Side-chain edits in a minibinder against a bacterial XRE family transcriptional regulator

The site on this bacterial XRE family transcriptional regulator posed a mixed chemical problem: a binder had to cover a leucine-rich helical surface while accommodating the charged side chains and loops around it. All structures and binding outcomes below were predicted by computation, and none was measured in an assay.

Target sequence: MTIDLHQWSEITPEGYLLLRKLLGSQGEVANLLGLTTATICLRERGKIQIKREAWLAIVALCREMLDEPNGGPEADQG

Starting binder sequence: QESDIALIFRLIKRLFSGNKKKMRKFLKKIRKKVRKYGPDAAALFDEIVGEKFPDLDLDPPPPDDDDDDDDDFVDAFLNFFLRWFRRRR

Predicted complex (target, then binder):
């Protein structure tokens, strides 16, 4: 099980915040991950530990978002 | 290694797709902070942005500049970018 975000082998609250911001609001990400908004907020503020499984889950969500064919041939929709 | 940076820029492109004004504003804030860090990092950032967003102009646009952006988002990306940059050196 290899994660392509290689420079993020170090799990940090700042990295979690970045990925969460890229995915959407705290509430949207919490809903997608099956968590509470409070859990997301506490993780990215460094108030609770981000275990490896939590990190892998948000990374997997990021990859899932990129599998949608949004930027392909419709880049110019004027 | 470069795939990680490319992944993050793809996510940015997706996040702001349809709001080029917000994308420009976000990337301008990053560029400003990267330029303060050093010229090598700034050159690399500009190269990547030019490659990934070739039709995006980061020069100051006309007005209507809403203040008080998501600074922790900007800082989080900056930390990621600089960390990636330092590992390459």
């Amino acid at each position: 099980m290899t994660i392509d975000l290689h420079q993020w082998s170090e799990i940090t609250p700042e990295g979690y915040l970045l990925l969460r911001k890229l995915l959407g609001s705290q509430g949207e990400v919490a809903n997608l991950l099956g968590l509470t908004t409070a859990t997301i907020c506490l993780r990215e503020r460094g108030k609770i530990q981000i275990k490896r499984e939590a990190w892998l889950a948000i990374v997997a969500l990021c990859r899932e978002m990129l599998d949608e064919p949004n930027g392909g041939p419709e880049a110019d929709q004027g | 290694q470069e795939s990680d940076i490319a992944l993050i820029f793809r996510l940015i492109k997706r996040l702001f797709s349809g709001n080029k004004k917000k994308m420009r504003k976000f990337l301008k804030k990053i560029r400003k902070k990267v330029r303060k860090y050093g010229p090598d990092a700034a050159a690399l950032f500009d190269e990547i942005v030019g490659e990934k967003f070739p039709d995006l102009d980061l020069d100051p646009p006309p007005p209507d500049d809403d203040d008080d952006d998501d600074d922790d988002f900007v800082d989080a990306f900056l930390n990621f970018f600089l960390r990636w940059f330092r590992r390459r050196r």

The 89-residue binder met the target mainly through its helices 1 and 4. Edits always refer to binder residues, and each trial was compared with the parent, the best design up to that point.

Trial 1. Q1→L + I12→V + D70→L + F73→L. Q1 had no steady contact, I12 lay against target L22, D70 formed a salt bridge with target K21, and F73 covered target L18, K21 and L22. The prediction was essentially unchanged, and the parent was kept. The pose shifted: L1 reached target W8, V12 only grazed L22, L70 lost the salt bridge, and L73 retained only K21. Gains and losses may have cancelled.

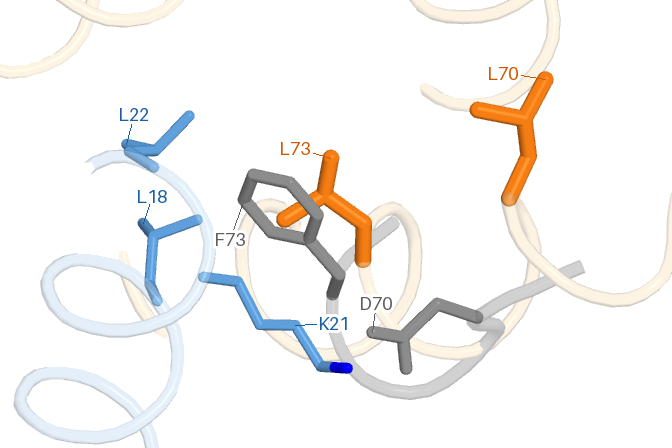
F73→L and D70→L near target L18, K21 and L22, with old side chains gray, new ones orange and target residues blue. Each close-up shows one of several predicted models, with close polar atoms joined by dashes; the text counts only contacts that most of the models share.

Trial 2. S3→A + D4→P + L15→K. At the start of helix 1, S3 grazed target D4 and binder D4 touched target L5; farther along, L15 rested on target L22. The calculation favored the variant, which became the parent. A3 made no steady contact, P4 packed against target W8, and K15 kept L22 while adding packing and a backbone hydrogen bond with target K21. Proline suits a helix start, and lysine offers a nonpolar stem with a polar tip, so either could have helped.

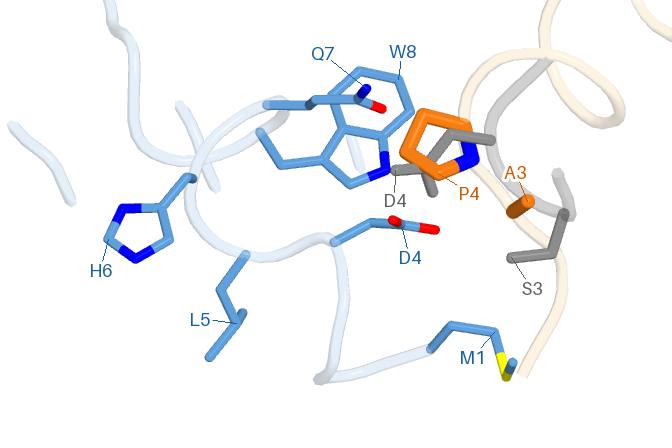
D4→P and S3→A beside target D4, L5, Q7 and W8.

Trial 3. L7→F + F73→L. L7 in helix 1 touched target R63 and L66, and F73 in helix 4 covered target L18, K21 and L22. The pair came out ahead in the prediction and was carried forward. F7 added target I3, W8 and C62, L73 gave up L18, and binder E2 gained backbone hydrogen bonds with target T2 and D4. The aromatic ring probably filled its hollow more completely, although it was not tested alone.

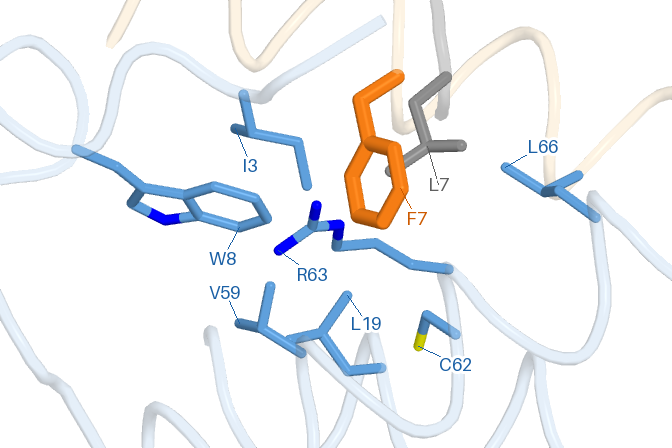
L7→F among target I3, W8, C62, R63 and L66.

Trial 4. I8→T + R14→K + R31→Y. I8 packed against target W8, L18 and L22. R14 lay on target M65 and L66, hydrogen-bonded to the backbone of M65 and E68, and formed a salt bridge with E68; R31 in helix 2 had no steady contact. The predicted effect was negative. T8 kept only L18, K14 hydrogen-bonded to the E68 backbone and target N70, and Y31 found no partner. A smaller, more polar residue at position 8 was a plausible cost.

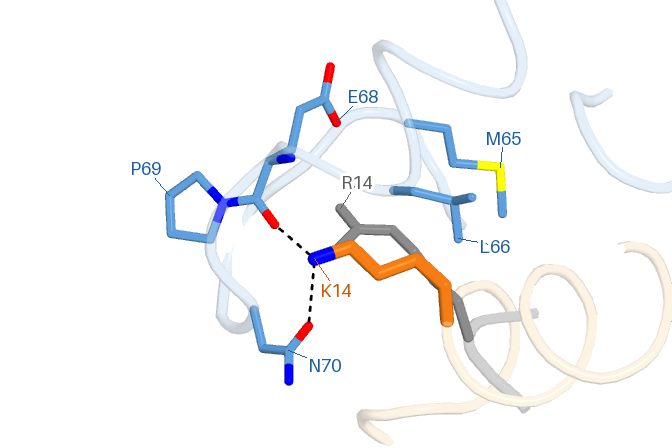
R14→K beside target M65, L66, E68 and N70.

Trial 5. I8→W + F16→Q. Both lay in helix 1, where I8 contacted target W8, L18 and L22 and F16 had no steady target contact. The calculation strongly disfavored the pair. No reliable bound arrangement emerged. Tryptophan may have been too bulky, or the loss of F16 may have weakened the binder's own fold.

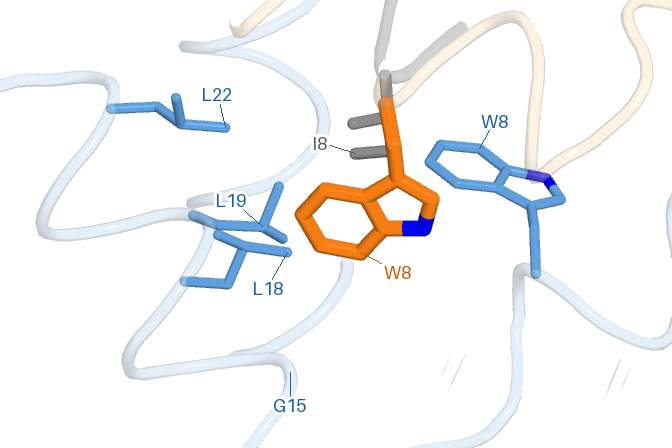
I8→W near target W8, L18, L19 and L22.

Trial 6. Q1→E + F16→L + S17→I + R87→F. Q1 touched target D4, F16 had no steady partner, S17 grazed target P73, and R87 made a hydrogen bond to target S9 and a salt bridge with E10. This variant came out far behind in the prediction. E1 and I17 merely brushed the target, L16 and F87 held no contact, and the backbone bonds of binder E2 disappeared. Losing the salt bridge and placing an acid near target D4 could both have hurt.

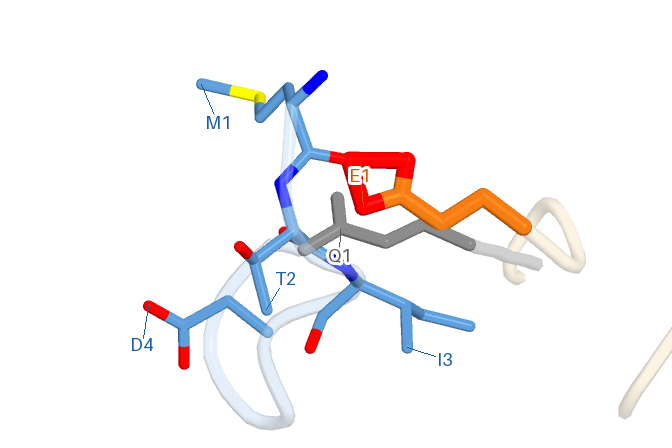
Q1→E beside target T2, I3 and D4.

Trial 7. A76→R + N79→F. In helix 4, A76 sat against target L17 and L18, and N79 against target E14. The calculation disfavored these edits. R76 traded L18 for target K21, F79 stayed on E14, and binder E2 lost its backbone bonds. A positive charge beside a lysine and a nonpolar ring beside a glutamate were probably poor matches.

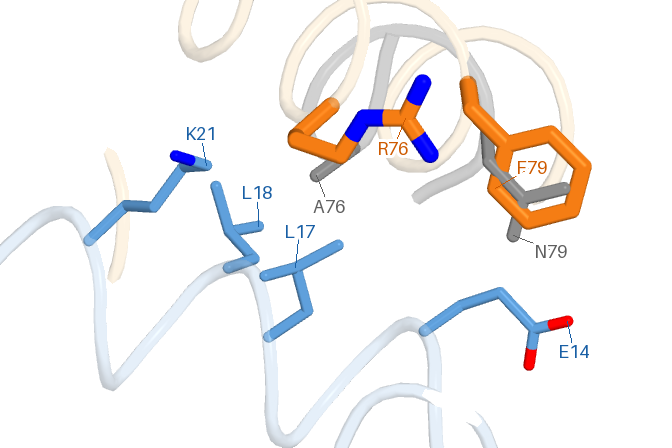
A76→R and N79→F near target E14, L17, L18 and K21.

Trial 8. R14→M + F80→W. R14 made polar contacts with target M65 and E68 and packed on M65 and L66, while F80 in helix 4 covered target W8 and L18. The predicted effect was negative. M14 kept the packing without the polar contacts, W80 touched the same residues as F80, and binder E2 again lost its backbone bonds. The missing charged tip at position 14 offered one explanation, and the larger ring another.

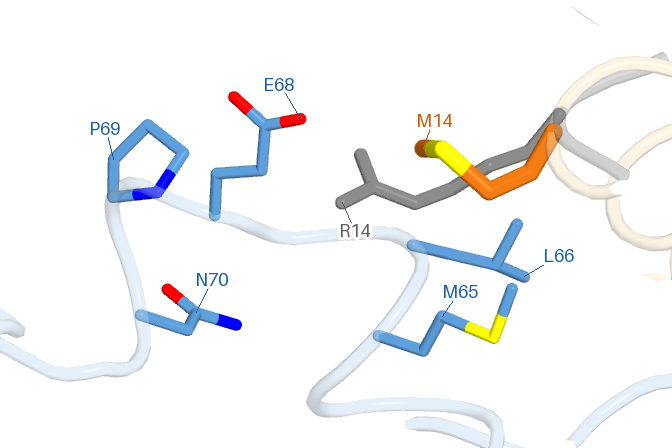
R14→M beside target M65, L66 and E68.

Trial 9. I8→F + R14→A + L73→V + F77→I. I8 touched target W8, L18 and L22; R14 engaged target M65, L66 and E68; L73 lay on target K21 and L22; and F77 grazed target L18. The set was heavily disfavored by the calculation. The model could not place the binder with confidence, so the cause remained open, although crowding at position 8 and the shortening of residue 14 were candidates.

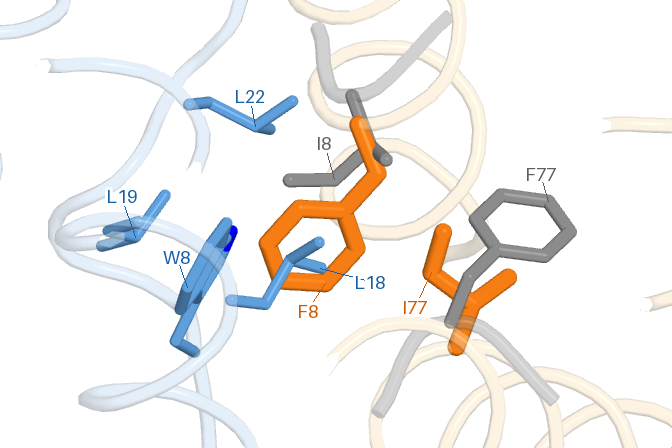
I8→F and F77→I near target W8, L18, L19 and L22.

Trial 10. I8→M + G18→I + D70→F. I8 packed against target W8, L18 and L22. In the binder's loops, G18 brushed target P73 and D70 paired with target K21. The variant fell far behind in the prediction. M8 exchanged L22 for target L19, while I18 and F70 had no steady partners. The lost salt bridge may have mattered, but trial 1 had lost it with no net penalty, so the altered packing or the loss of a flexible glycine may also have contributed.

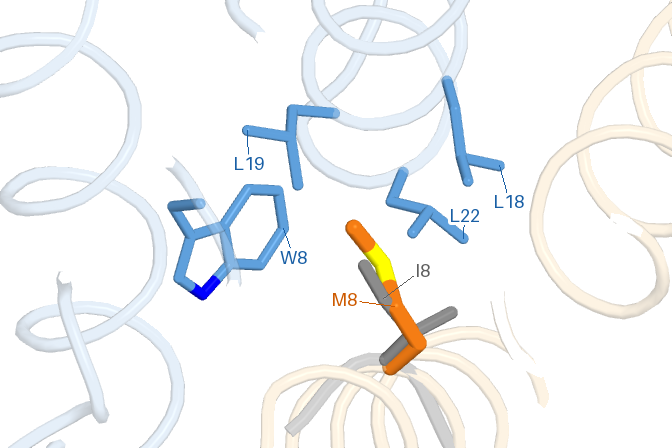
I8→M among target W8, L18, L19 and L22.

Trial 11. Q1→Y + R14→Y + K22→F + R83→K. Q1 touched target D4, R14 engaged target M65, L66 and E68, K22 in helix 2 had no steady contact, and R83 formed a salt bridge with target E10. The predicted effect was strongly negative. Y1 and K83 preserved the old contacts, and F22 made none. Y14 packed without polar contacts, and binder D70 lost target K21, so weaker charge pairing was a likely contributor.

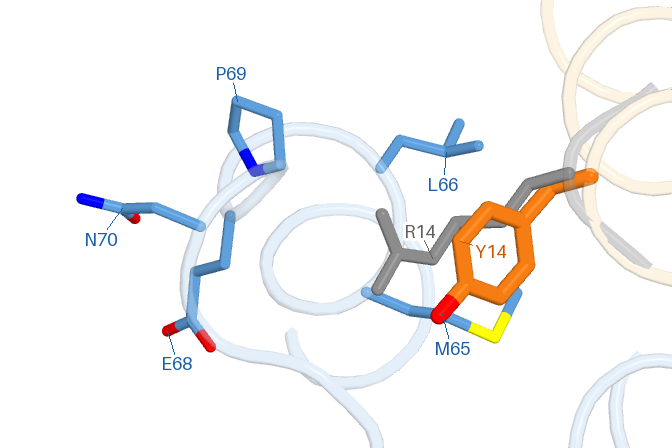
R14→Y beside target M65, L66 and E68.

Trial 12. S17→M + F77→I. Loop residue S17 grazed target P73, and F77 in helix 4 grazed target L18. The pair came out behind in the prediction. M17 had no steady partner, whereas I77 packed more fully against L18. These contacts did not explain the result.

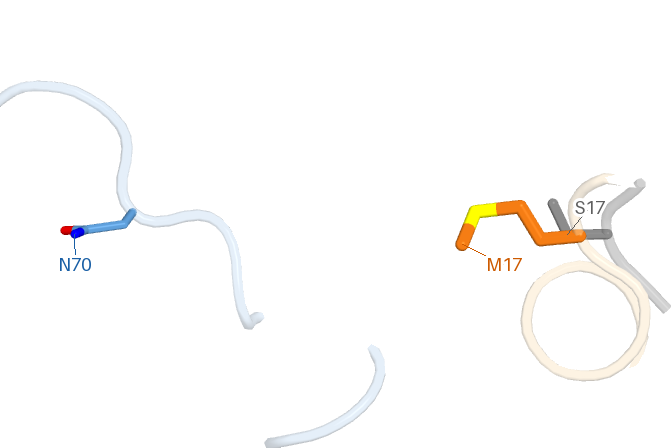
S17→M with target N70.

Trial 13. Q1→S + I12→A + R14→K + D75→E. Q1 touched target D4, I12 grazed target L22, R14 engaged target M65, L66 and E68, and D75 in helix 4 had no steady contact. The calculation favored this set, and it became the parent. S1, A12 and E75 behaved much like their predecessors, and binder F77 settled onto target L18. K14 lost the salt bridge but packed on M65, L66 and E68 and hydrogen-bonded to the E68 backbone and target N70. Lysine may have suited this loop, but the same contacts had appeared in the disfavored trial 4, so it could not be credited alone.

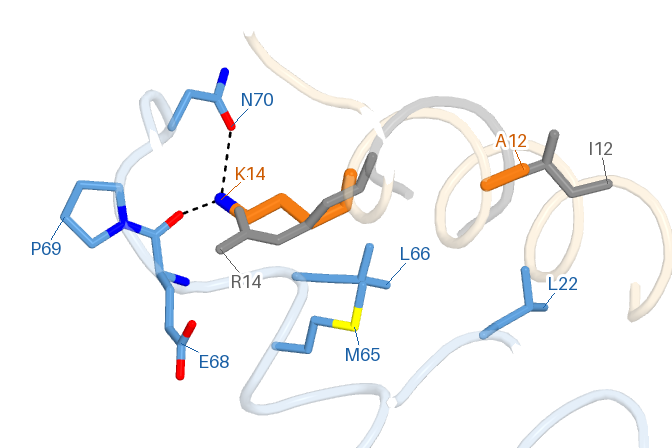
R14→K and I12→A near target L22, M65, L66, E68 and N70.

Trial 14. L11→Y + F80→L. L11 in helix 1 lay among target L22, C62 and L66, and F80 covered target W8 and L18. The predicted effect was large and negative. No dependable complex was obtained. Tyrosine may have forced bulk and a hydroxyl into a nonpolar site, while leucine may have left position 80 underfilled.

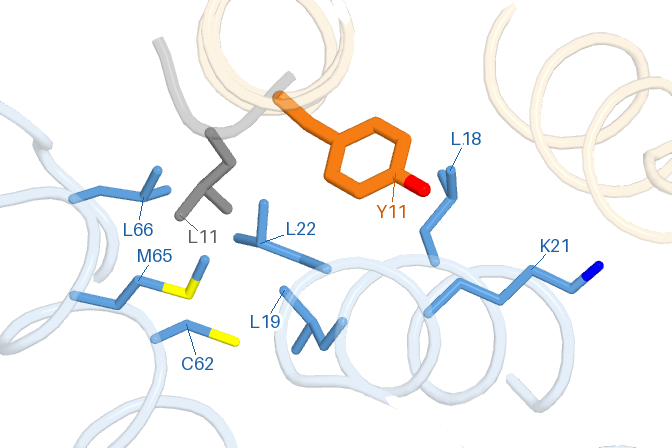
L11→Y among target L22, C62 and L66.

Trial 15. F7→H + I8→V + R10→K + L11→K. Along helix 1, F7 touched target I3, C62, R63 and L66; I8 touched target W8, L18 and L22; R10 touched target L66; and L11 touched target L22, C62 and L66. The calculation strongly disfavored the set. The binder's placement became uncertain, probably because polar and charged groups had entered its main hydrophobic face.

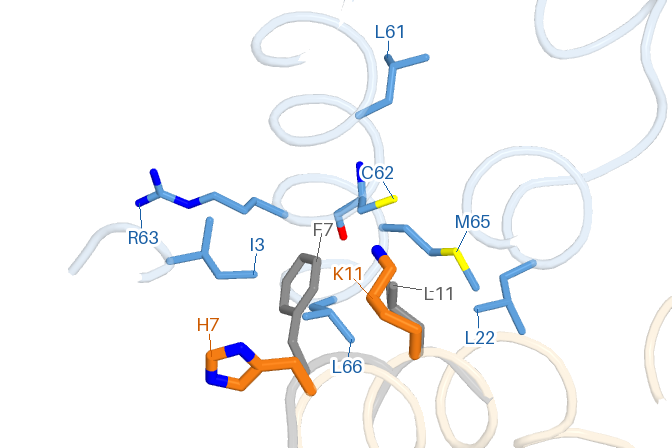
F7→H and L11→K, laid onto the parent's pose, near target I3, L22, C62, R63 and L66.

Trial 16. K15→M + S17→G + L73→M + F77→D. K15 bonded to the backbone of target K21 and touched L22, S17 grazed target A75, L73 lay on target K21 and L22, and F77 on target L18. The variant came out far behind in the prediction. No convincing binding geometry was found. Methionine could not supply the K15 side-chain hydrogen bond, and aspartate was probably ill suited to a leucine surface.

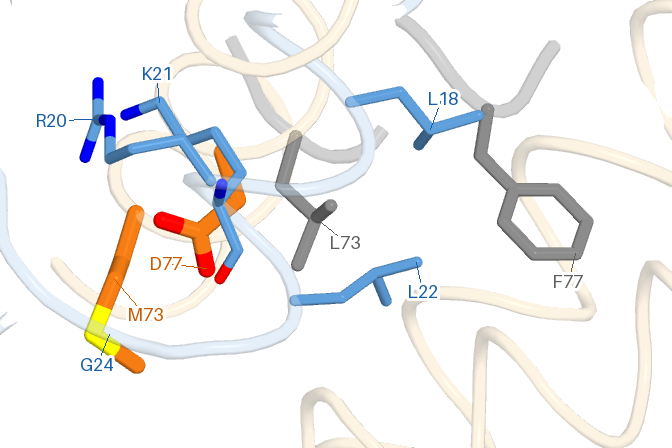
L73→M and F77→D, laid onto the parent's pose, near target L18, K21 and L22.

Trial 17. I5→V + I8→T. In helix 1, I5 had no steady target contact, and I8 packed against target W8, L18 and L22. The predicted effect was negative. V5 made no contact, T8 again kept only L18, and binder S1 and F7 lost target D4 and I3, respectively. Together with trial 4, this suggested that threonine covered the patch poorly.

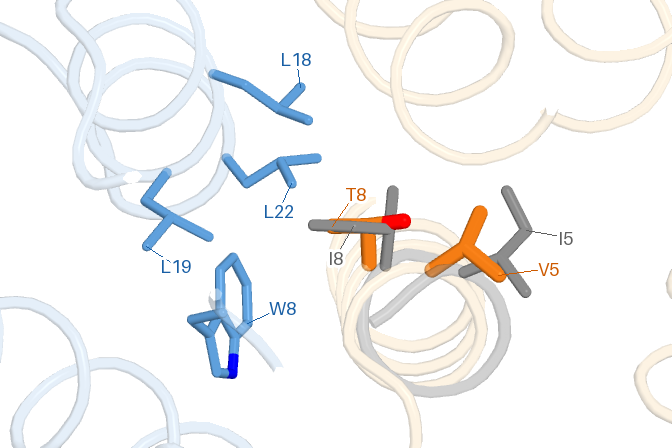
I8→T and I5→V near target W8, L18, L19 and L22.

Trial 18. K15→V + K22→N + L73→V + A76→L. K15 bonded to the backbone of target K21 and touched L22, binder K22 had no steady partner, L73 lay on target K21 and L22, and A76 on target L18. The calculation disfavored the set. V15 lost the hydrogen bond, N22 made no contact, and V73 lost L22. L76 spread onto target L17 and K21, but binder I8 lost L22 and D70 lost K21. The added bulk may have displaced neighboring contacts.

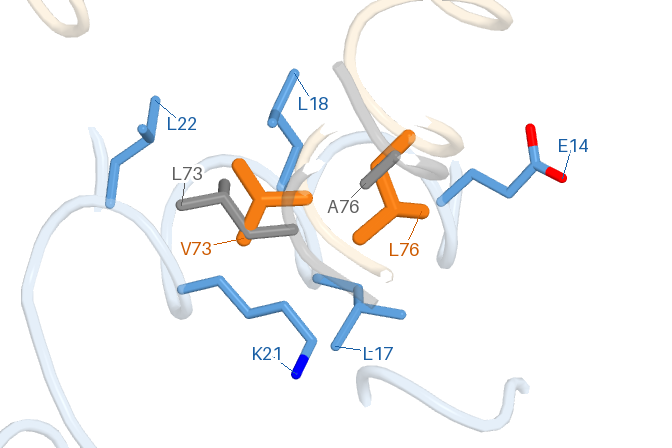
A76→L and L73→V near target L17, L18, K21 and L22.

The best design overall came from trial 13 and combined the edits of trials 2, 3 and 13. It came out far ahead of the start in the prediction, with a confidently modelled interface.

Final binder sequence: SEAPIAFIFRLAKKKFSGNKKKMRKFLKKIRKKVRKYGPDAAALFDEIVGEKFPDLDLDPPPPDDDDDDDDDLVEAFLNFFLRWFRRRR

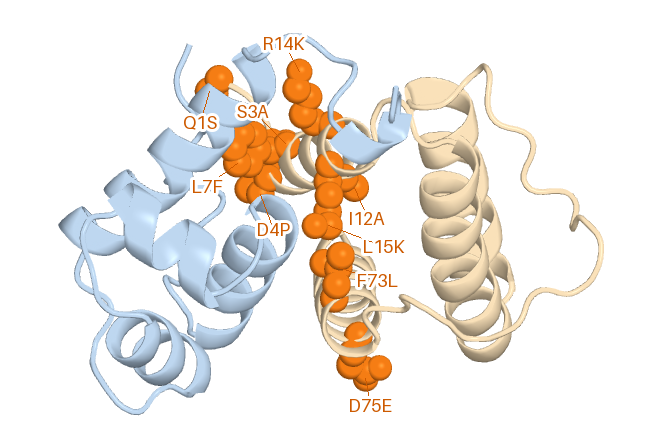
The final complex, with the target pale blue, the binder pale orange and side chains that differ from the start as orange spheres.

Because edits were always combined, preferences at single positions remained inferences. The predictions favored a hydrophobic face on helix 1: an aromatic F7 against target I3, C62, R63 and L66, a medium-sized I8 against target W8, L18 and L22, and L11 against target L22, C62 and L66. Helix 4 completed the cover with L73 on target K21 and L22, a small A76 and an aromatic F77 on target L18, and F80 on target W8 and L18. Near the binder's N-terminus, P4 rested on target Q7 and W8.

At the rim, the predictions favored long, charged side chains at positions 14 and 15, with K14 bonding to the target loop at E68 and N70, and K15 to the backbone of target K21. The favored designs also kept binder D70 opposite target K21 and binder R87 opposite target E10. The calculation disfavored variants that replaced I8, put polar groups at positions 7, 11 or 77, enlarged A76, or removed the charge at position 14 or the lysine at position 15.